The target was a DsrE family protein from Pseudomonadota, possibly shown here as only one domain of the full sequence. DsrE family proteins are best known from bacterial sulfur metabolism.

Target sequence: MGTAKTLVVLGRHDHTEAMRVAAGLTIFGHAVRLILMGGPVADTPENAVQAESLELADVEPETTVPDQGLPYLDTAALAAALATAEAVISL

The binder was a nanobody, a single antibody domain that meets its target mainly through three loops, CDR1, CDR2 and CDR3. Residues in both chains are numbered sequentially along the sequence shown, not by an antibody scheme.

Starting binder sequence: QVQLQESGGGLVQPGGSLRLSCSASGSSSSPDAMGWYRQALGKQRELVANINSDGRTRYIDSVKGRFTISRDNAKNMVYLQMNSLKPEDTAVYFCNAGNLKIDDDFEYTEYWGQGTQVTVSS

Predicted starting complex, target first:
């Protein structure tokens, strides 16, 4: 397992898959941030299942969409998050 | 290229037990993480449990205390011991493996098995 790293998962095109992958990556022992982009997260059974996985993994999703009940990142905060990431997966 | 093959599924009565096995082949080293997902008919595929190369485990709440994941890195095997089975555990169980490469170019690769049916019914 090497040294712990900070990973960022961007949910641009597939929020459901981004949530699943982000939760799964925590098993490697790295810090994982999940940033959901492009629109609100749909209220679907698929996304509810993945939200439970995120809770289990202690990953609180962040969003670039205002007023979604999730931590909000404006452009400057998003840029800062990406600048500190040791790796980024865009999904 | 990693290939995964599940075995051990079957029909069992409520309260019974099954042990699932998954072999990983096609790589010179053990996958960094291995685990089990399940998909019931008409439902979404969900994580059940996973385990990393150091033995750190994670379980969804509905299986904690009943299911135990383990691995044998020398044999490239992962196991899921399922005890106290309930009808709601009925699903196709898929083995999953993941390799994470962070150094030069970041790369995360996942592999999936074909699935094994577990049916819990009286």
């Amino acid at each position: 397992m090497g040294t712990a790293k900070t990973l960022v998962v961007l949910g641009r095109h597939d929020h459901t898959e981004a949530m699943r992958v982000a939760a799964g990556l925590t098993i490697f022992g790295h810090a994982v941030r999940l940033i959901l982009m492009g629109g609100p997260v749909a209220d679907t059974p698929e996304n509810a299942v993945q939200a439970e996985s995120l809770e289990l993994a202690d990953v609180e999703p962040e969003t670039t969409v205002p007023d979604q009940g999730l931590p909000y990142l404006d452009t400057a905060a998003l840029a800062a998050a990406l600048a500190t990431a040791e790796a980024v997966i865009s999904l | 290229q990693v290939q995964l093959q599940e075995s051990g599924g079957g029909l069992v009565q409520p309260g019974g037990s099954l042990r699932l096995s998954c072999s990983a082949s096609g790589s010179s080293s053990s996958p960094d993480a291995m685990g089990w997902y399940r998909q019931a008919l008409g439902k979404q595929r969900e994580l059940v449990a996973n385990i990393n190369s150091d033995g750190r485990t994670r379980y969804i709440d509905s299986v904690k205390g009943r299911f135990t994941i383990s691995r044998d890195n020398a044999k490239n095997m992962v196991y899921l011991q399922m005890n106290s089975l309930k009808p709601e555990d009925t699903a196709v169980y898929f083995c999953n493996a993941g390799n994470l490469k962070i150094d030069d170019d970041f790369e995360y690769t996942e592999y999936w098995g074909q699935g094994t049916q577990v049916t819990v019914s009286s």

The site on the target combined a greasy center with a charged rim. Target residues Val21, Leu25, Ile27 and Phe28 came from a helix and its end, and Ala87, Val88 and Ile89 from a neighboring strand. Around them lay target Glu17, Arg20, Lys5 and His30. In the starting model, binder Tyr108 and Phe106 of CDR3 covered much of the greasy center, binder Arg58 of CDR2 hydrogen-bonded to target Thr26 and the backbone of target Ala23, and binder Glu110 formed a salt bridge with target Arg20. Every structure here is a computed model, and every verdict on binding is a prediction drawn from such models, not a measurement.

## Mutant 1: Gly98Ser + Leu100Ile

Where Gly98Ser + Leu100Ile was made, this binder's predicted affinity was preserved, so the template stayed as it was. Both changes sat in CDR3, near target Phe28. Residue 98 made only slight contact with that ring, as glycine or as serine. Residue 100 rested against it either way, which probably explains the small effect: leucine and isoleucine are aliphatic side chains of the same size. Binder Tyr108 lost its contact with target Val21, without a visible penalty in the prediction.

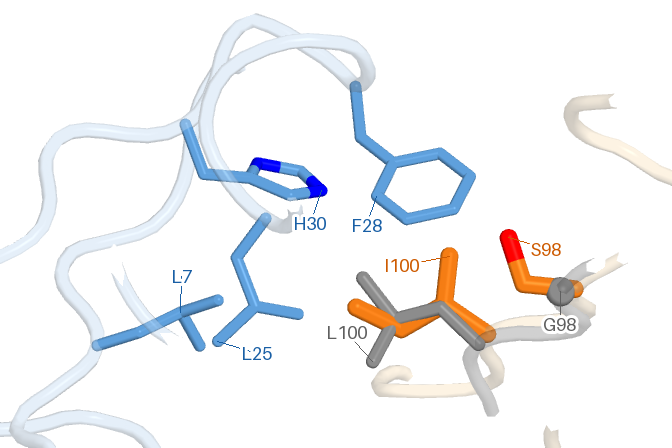
Close-up of Gly98Ser + Leu100Ile, with the old side chains in gray, the new ones in orange and target residues Leu7, Leu25, Phe28 and His30 in blue. Each close-up shows one of several predicted models, with close polar atoms joined by dashes; some don't hold up in repeat predictions, and the text doesn't count them.

## Mutant 2: Asn52Thr + Gly98Phe

What Asn52Thr + Gly98Phe produced, where the target was concerned, was predicted to be tighter binding, and both changes were carried into the template. In CDR2, Asn52 had hydrogen-bonded to the backbone of target Ile27; Thr52 instead lay against the side chains of target Ile27 and Phe28. In CDR3, Phe98 now pressed on target Phe28, where glycine had offered no side chain. Binder Arg56 gained a hydrogen bond to the backbone of target Phe28, and binder Asp103 a salt bridge with target Lys5. A likely reason is the added nonpolar contact, but this pair alone could not show how much each change contributed.

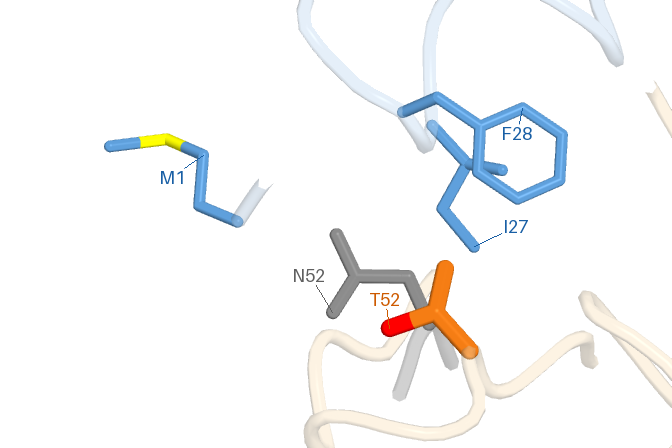
Close-up of Asn52Thr from this mutant, with target residues Met1, Ile27 and Phe28.

## Mutant 3: Arg56Pro + Tyr108Asp

Arg56Pro + Tyr108Asp likely disfavored complex formation, and by a wide margin; the template was kept. In the template, Arg56 of CDR2 touched target Met1 and Phe28 and hydrogen-bonded to the latter's backbone. Tyr108 of CDR3 lay among target Val21, Leu25 and Ile89. With both replaced, the model gave no trustworthy placement of the binder, so there were no new contacts to read. Proline cannot supply arginine's hydrogen bond, and aspartate puts a charge where an aromatic ring had met greasy residues. Either loss might have been enough; the pair does not say which mattered more.

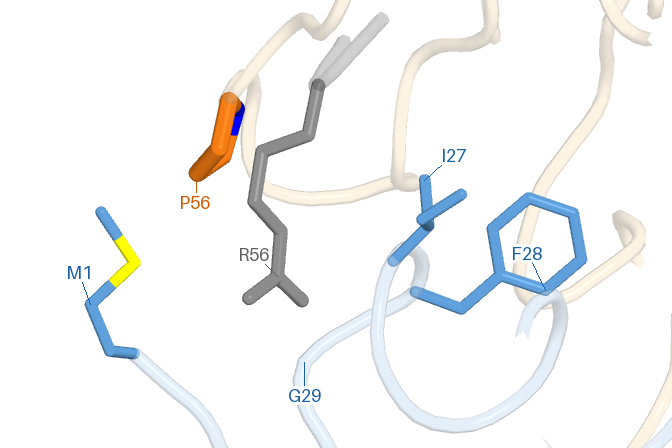
Close-up of Arg56Pro from this mutant, with target residues Met1, Ile27, Phe28 and Gly29.

## Mutant 4: Tyr108Trp

Relative to the template, Tyr108Trp was predicted to weaken the association with the target greatly, and it was not adopted. This change tested position 108 alone. Tyrosine had rested on target Val21, Leu25 and Ile89; with tryptophan, the model no longer held a dependable pose. Both side chains are aromatic, so aromaticity was evidently not sufficient here. Tryptophan's greater bulk may have been too much for this spot, although without a reliable pose that remains a guess.

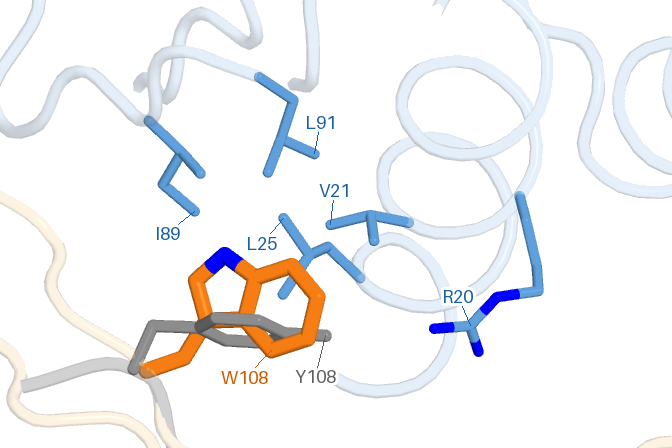
Close-up of Tyr108Trp, the mutant laid onto the earlier design's pose, with target residues Arg20, Val21, Leu25, Ile89 and Leu91.

## Mutant 5: Asp32Thr

Put simply, Asp32Thr was predicted to make this binder stick to the target less tightly, a plain loss rather than a severe one. The template kept Asp32. This CDR1 residue lay against target Phe28, and so did the threonine that replaced it. The listed contacts therefore do not explain the result. The change did remove a negative charge, but the model showed no target partner for that charge.

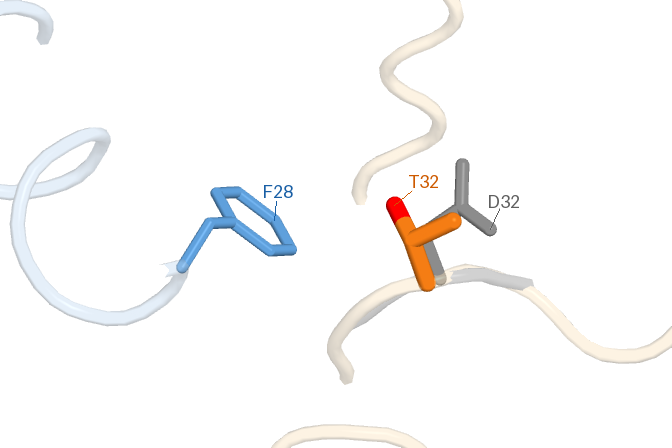
Close-up of Asp32Thr, with target residue Phe28.

## Mutant 6: Ile102His

Where Ile102His was made, this binder's predicted affinity slipped a long way, and isoleucine stayed in the template. Ile102, in CDR3, had touched target Lys5, Leu7, His30 and Glu86. His102 held no lasting contact with the target, and the nearby salt bridge between binder Asp103 and target Lys5 was lost as well. The likely reason is that histidine, a more polar side chain, was a poor substitute for an aliphatic one beside target Leu7.

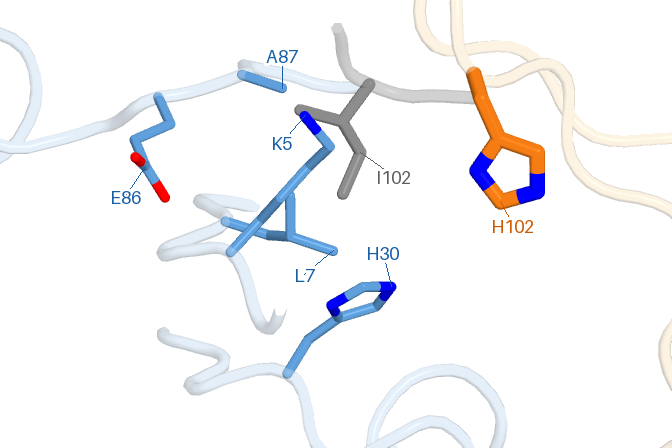
Close-up of Ile102His, with target residues Lys5, Leu7, His30, Glu86 and Ala87.

## Mutant 7: Asn50Tyr

What Asn50Tyr produced, where the target was concerned, was predicted to be far weaker binding, so the template was unchanged. Asn50 of CDR2 had only grazed target Ile27. Tyr50 gained much more: contact with target Ile27, Leu56 and Ala57, and a hydrogen bond to the backbone of Leu56. Yet the whole binder shifted in the model. Binder Tyr37 lost its hydrogen bond to target Arg20, and binder Asp32 moved from target Phe28 to target Met1. The larger side chain probably won its own contacts at the expense of others, a reminder that contacts at one position cannot be judged alone.

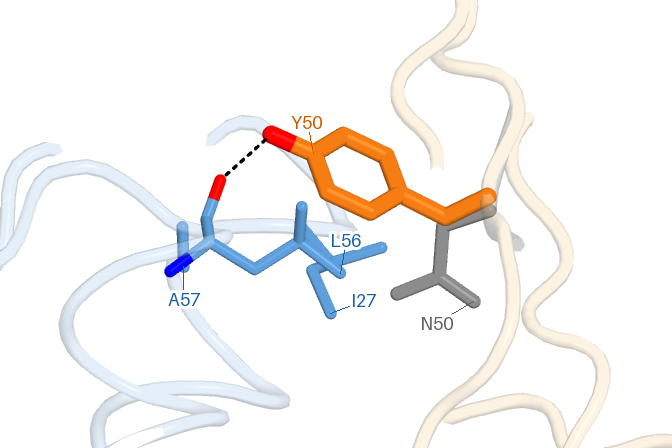
Close-up of Asn50Tyr, the old binder laid onto the new pose, with target residues Ile27, Leu56 and Ala57.

## Mutant 8: Phe106Ile

Phe106Ile likely favored complex formation, and Ile106 entered the template. In CDR3, Phe106 had touched target Ala87 and Ile89. Ile106 touched both and added target Leu7, Leu25 and Val88. Binder Tyr108 also gained a hydrogen bond to target Glu17. There were costs: binder Tyr37 lost its contacts with target Arg20, and the salt bridge from binder Asp103 to target Lys5 disappeared. A compact aliphatic side chain probably suited this aliphatic pocket better than a flat ring.

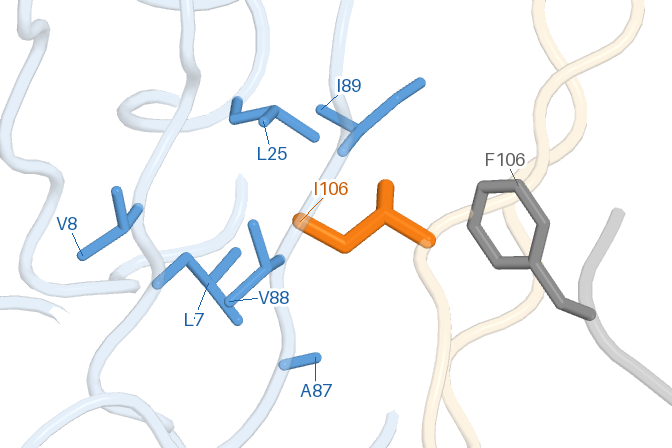
Close-up of Phe106Ile, the old binder laid onto the new pose, with target residues Leu7, Val8, Leu25, Ala87, Val88 and Ile89.

## Mutant 9: Asp54Glu

Relative to the template, Asp54Glu was not predicted to alter the association with the target, and Asp54 was retained. Asp54, in CDR2, had scarcely met target Met1. The longer Glu54 lay against Met1 and hydrogen-bonded to the backbone of target Gly2. Meanwhile, binder Arg56 moved from target Phe28 to target Ile27 and gave up its hydrogen bond to the backbone of Phe28. Gains and losses may roughly have canceled.

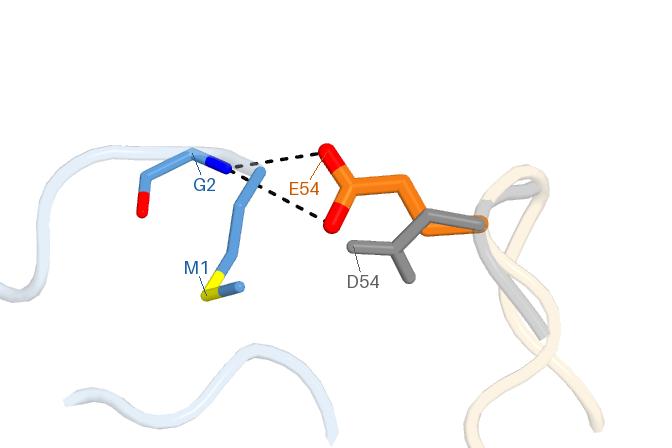
Close-up of Asp54Glu, with target residues Met1 and Gly2.

## Mutant 10: Arg58Phe

Put simply, Arg58Phe was predicted to make this binder stick to the target far less tightly, and arginine stayed in the template. Arg58 of CDR2 had hydrogen-bonded to target Thr26 and to the backbone of target Ala23, while also lying along target Ile27, Leu56 and Ala57. With phenylalanine, no credible pose emerged. Phenylalanine can make greasy contacts, but its side chain cannot form hydrogen bonds like arginine's, which is the likeliest reason for the loss.

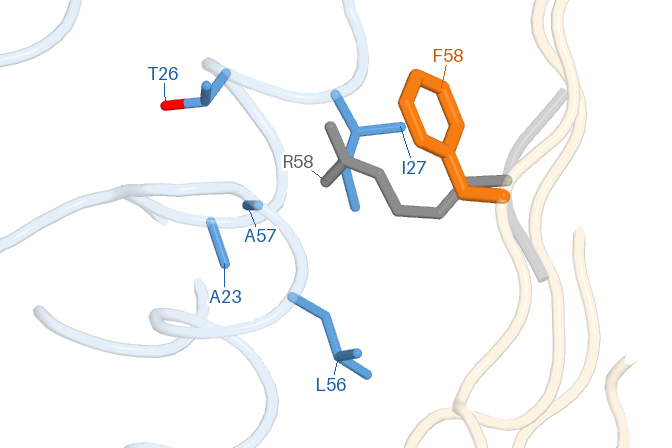
Close-up of Arg58Phe, with target residues Ala23, Thr26, Ile27, Leu56 and Ala57.

## Mutant 11: Thr52Asn

Where Thr52Asn was made, this binder's predicted affinity dropped sharply, and Thr52 remained in the template. This change restored the starting residue at position 52 while leaving Phe98 and Ile106 in place, so it tested threonine on its own. Asn52 recovered its hydrogen bond to the backbone of target Ile27 but lost contact with the side chains of target Ile27 and Phe28. Binder Arg56 also traded the backbone of target Phe28 for that of target Thr26. Threonine, with its methyl group, probably suits this greasy patch better than the more polar asparagine.

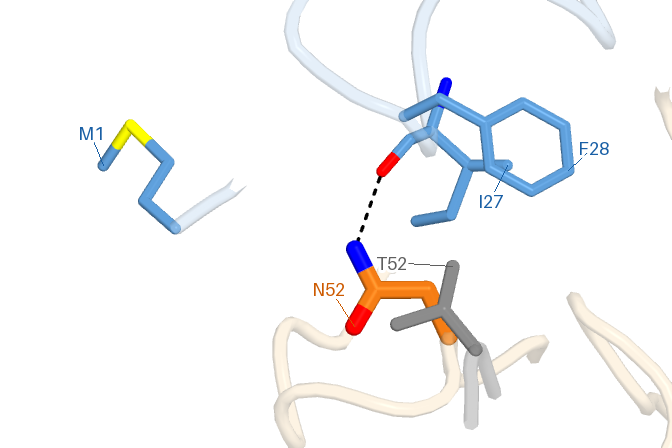
Close-up of Thr52Asn, with target residues Met1, Ile27 and Phe28.

## Mutant 12: Asp32Leu

What Asp32Leu produced, where the target was concerned, was predicted to be much weaker binding; the template kept aspartate. One might expect leucine to suit target Phe28, yet Leu32 held no stable contact with the target. Elsewhere, binder Ile102 lost target His30, and binder Ile106 lost target Leu7 and Leu25. These losses fit the verdict, but they do not reveal why a change in CDR1 should disturb CDR3.

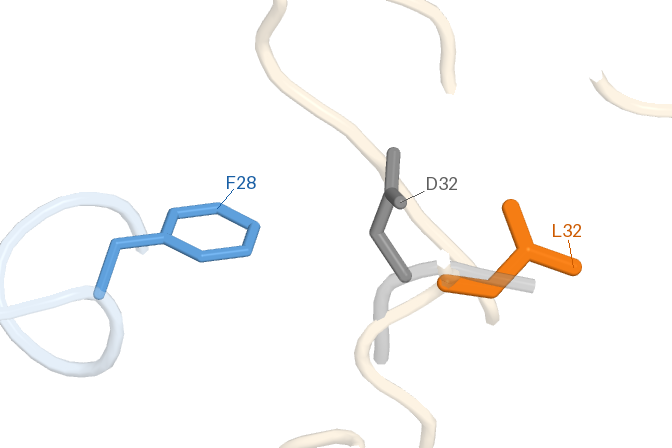
Close-up of Asp32Leu, with target residue Phe28.

## Mutant 13: Tyr59Ile

Tyr59Ile likely left complex formation unaffected, and the template was not changed. Residue 59, in CDR2, stood at the edge of the interface and only brushed target Leu56, whether as tyrosine or as isoleucine. With so little contact to lose, even a switch from aromatic to aliphatic probably mattered little.

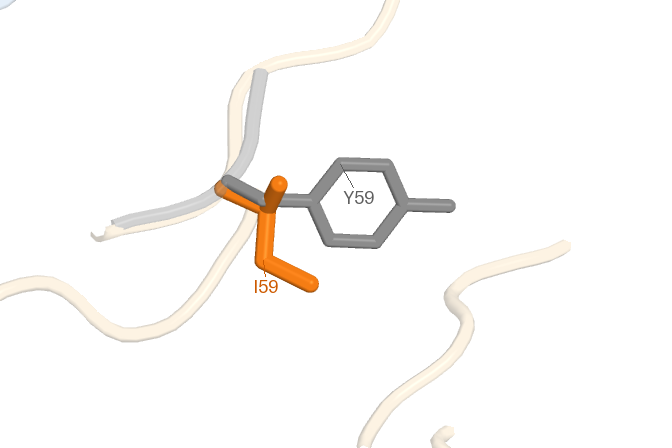
Close-up of Tyr59Ile, with no target residue near enough to be drawn.

## Mutant 14: Ile102Leu + Tyr108Trp

Relative to the template, Ile102Leu + Tyr108Trp was predicted to weaken the association with the target severely, and neither change was kept. Leu102 held the same target neighbors as isoleucine: Lys5, Leu7 and His30. Trp108 kept target Val21 but lost Ile89 and the hydrogen bond to Glu17. Binder Ile106 also lost target Leu7 and Leu25. Since Tyr108Trp had fared badly alone in an earlier template, tryptophan is the likelier culprit, though leucine's share was not isolated.

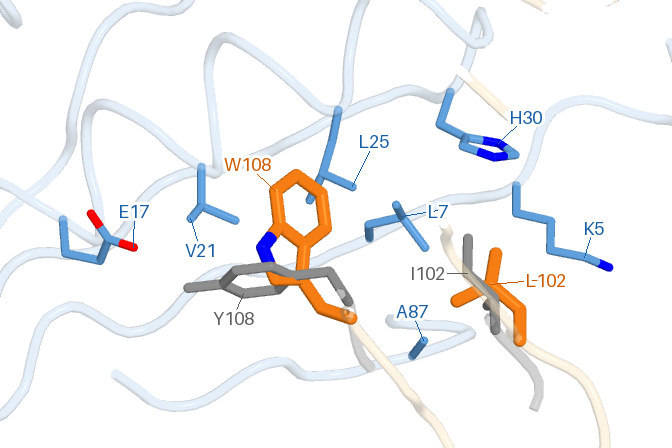
Close-up of Ile102Leu + Tyr108Trp, with target residues Lys5, Leu7, Glu17, Val21, Leu25, His30 and Ala87.

## Mutant 15: Leu100Ala + Tyr108Asn

Put simply, Leu100Ala + Tyr108Asn was predicted to make this binder stick to the target far less tightly, and the template stood. Leu100 had covered target Leu25 and Phe28; Tyr108 had met target Val21 and Ile89 and hydrogen-bonded to Glu17. The model of the double mutant offered no pose worth interpreting. Both replacements were smaller, so lost nonpolar contact is a reasonable explanation, but the two effects cannot be separated.

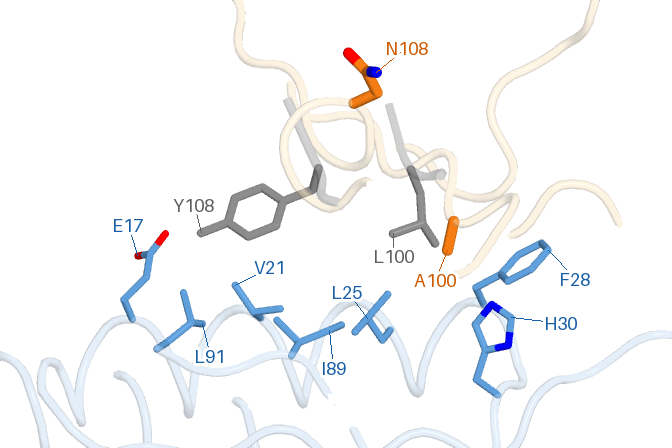
Close-up of Leu100Ala + Tyr108Asn, with target residues Glu17, Val21, Leu25, Phe28, His30, Ile89 and Leu91.

## Mutant 16: Leu100Tyr

Where Leu100Tyr was made, this binder's predicted affinity climbed, and Tyr100 entered the template. Leu100 had rested on target Leu25 and Phe28. Tyr100 kept both, then added contact with target His30 and a hydrogen bond to it. Binder Phe98 also reached target Leu25. Tyrosine probably helped by joining an aromatic ring to a polar group where the greasy patch gives way to histidine.

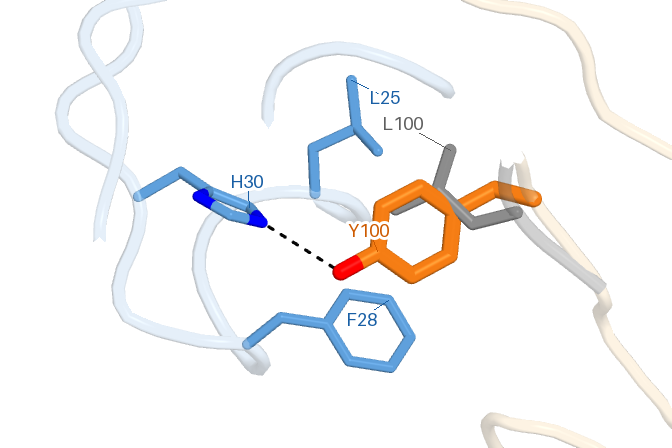
Close-up of Leu100Tyr, with target residues Leu25, Phe28 and His30.

## The best design and what this target wants

The best design overall was the template carrying Asn52Thr, Gly98Phe, Phe106Ile and Leu100Tyr. It was predicted to bind far better than the starting binder, with a confidently modeled interface.

Final binder sequence: QVQLQESGGGLVQPGGSLRLSCSASGSSSSPDAMGWYRQALGKQRELVANITSDGRTRYIDSVKGRFTISRDNAKNMVYLQMNSLKPEDTAVYFCNAFNYKIDDDIEYTEYWGQGTQVTVSS

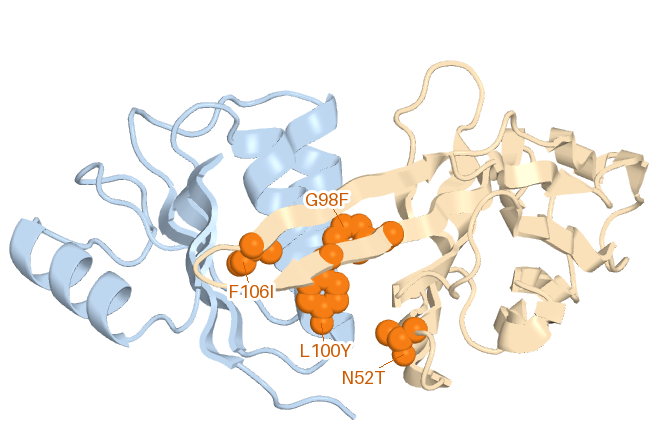
The whole final complex, with the target in pale blue, the binder in pale orange and the side chains that differ from the start as orange spheres.

The predictions favored a binder whose CDR3 covers the greasy center of the target. Position 106 did best with compact, aliphatic isoleucine among target Leu7, Leu25, Ala87, Val88 and Ile89. Position 100 favored tyrosine, which spans target Leu25, Phe28 and His30. Position 102 called for an aliphatic side chain; histidine failed there, and leucine was never tested alone. Position 108 favored tyrosine: tryptophan failed alone, while aspartate and asparagine failed only in company. Phe98 came in with a successful pair, so its own value is unproven.

In CDR2, threonine at 52 was favored over asparagine beside target Ile27 and Phe28, and Arg58 appeared to need its hydrogen bonds to target Ala23 and Thr26. Arg56 is worth keeping for its contacts, though its replacement was tested only alongside another change. Asn50 should not give way to bulky tyrosine. Asp32 is best left alone, since both threonine and leucine were predicted to hurt, for reasons the contacts leave unclear. Glu110, which pairs with target Arg20, was never varied. Positions 54 and 59 tolerated the single changes tried.

The predictions thus advise against putting polar or charged groups into the greasy center, trading away arginine's hydrogen bonds, or adding bulk that shifts the whole binder. Whether the final design truly binds remains a question for experiment.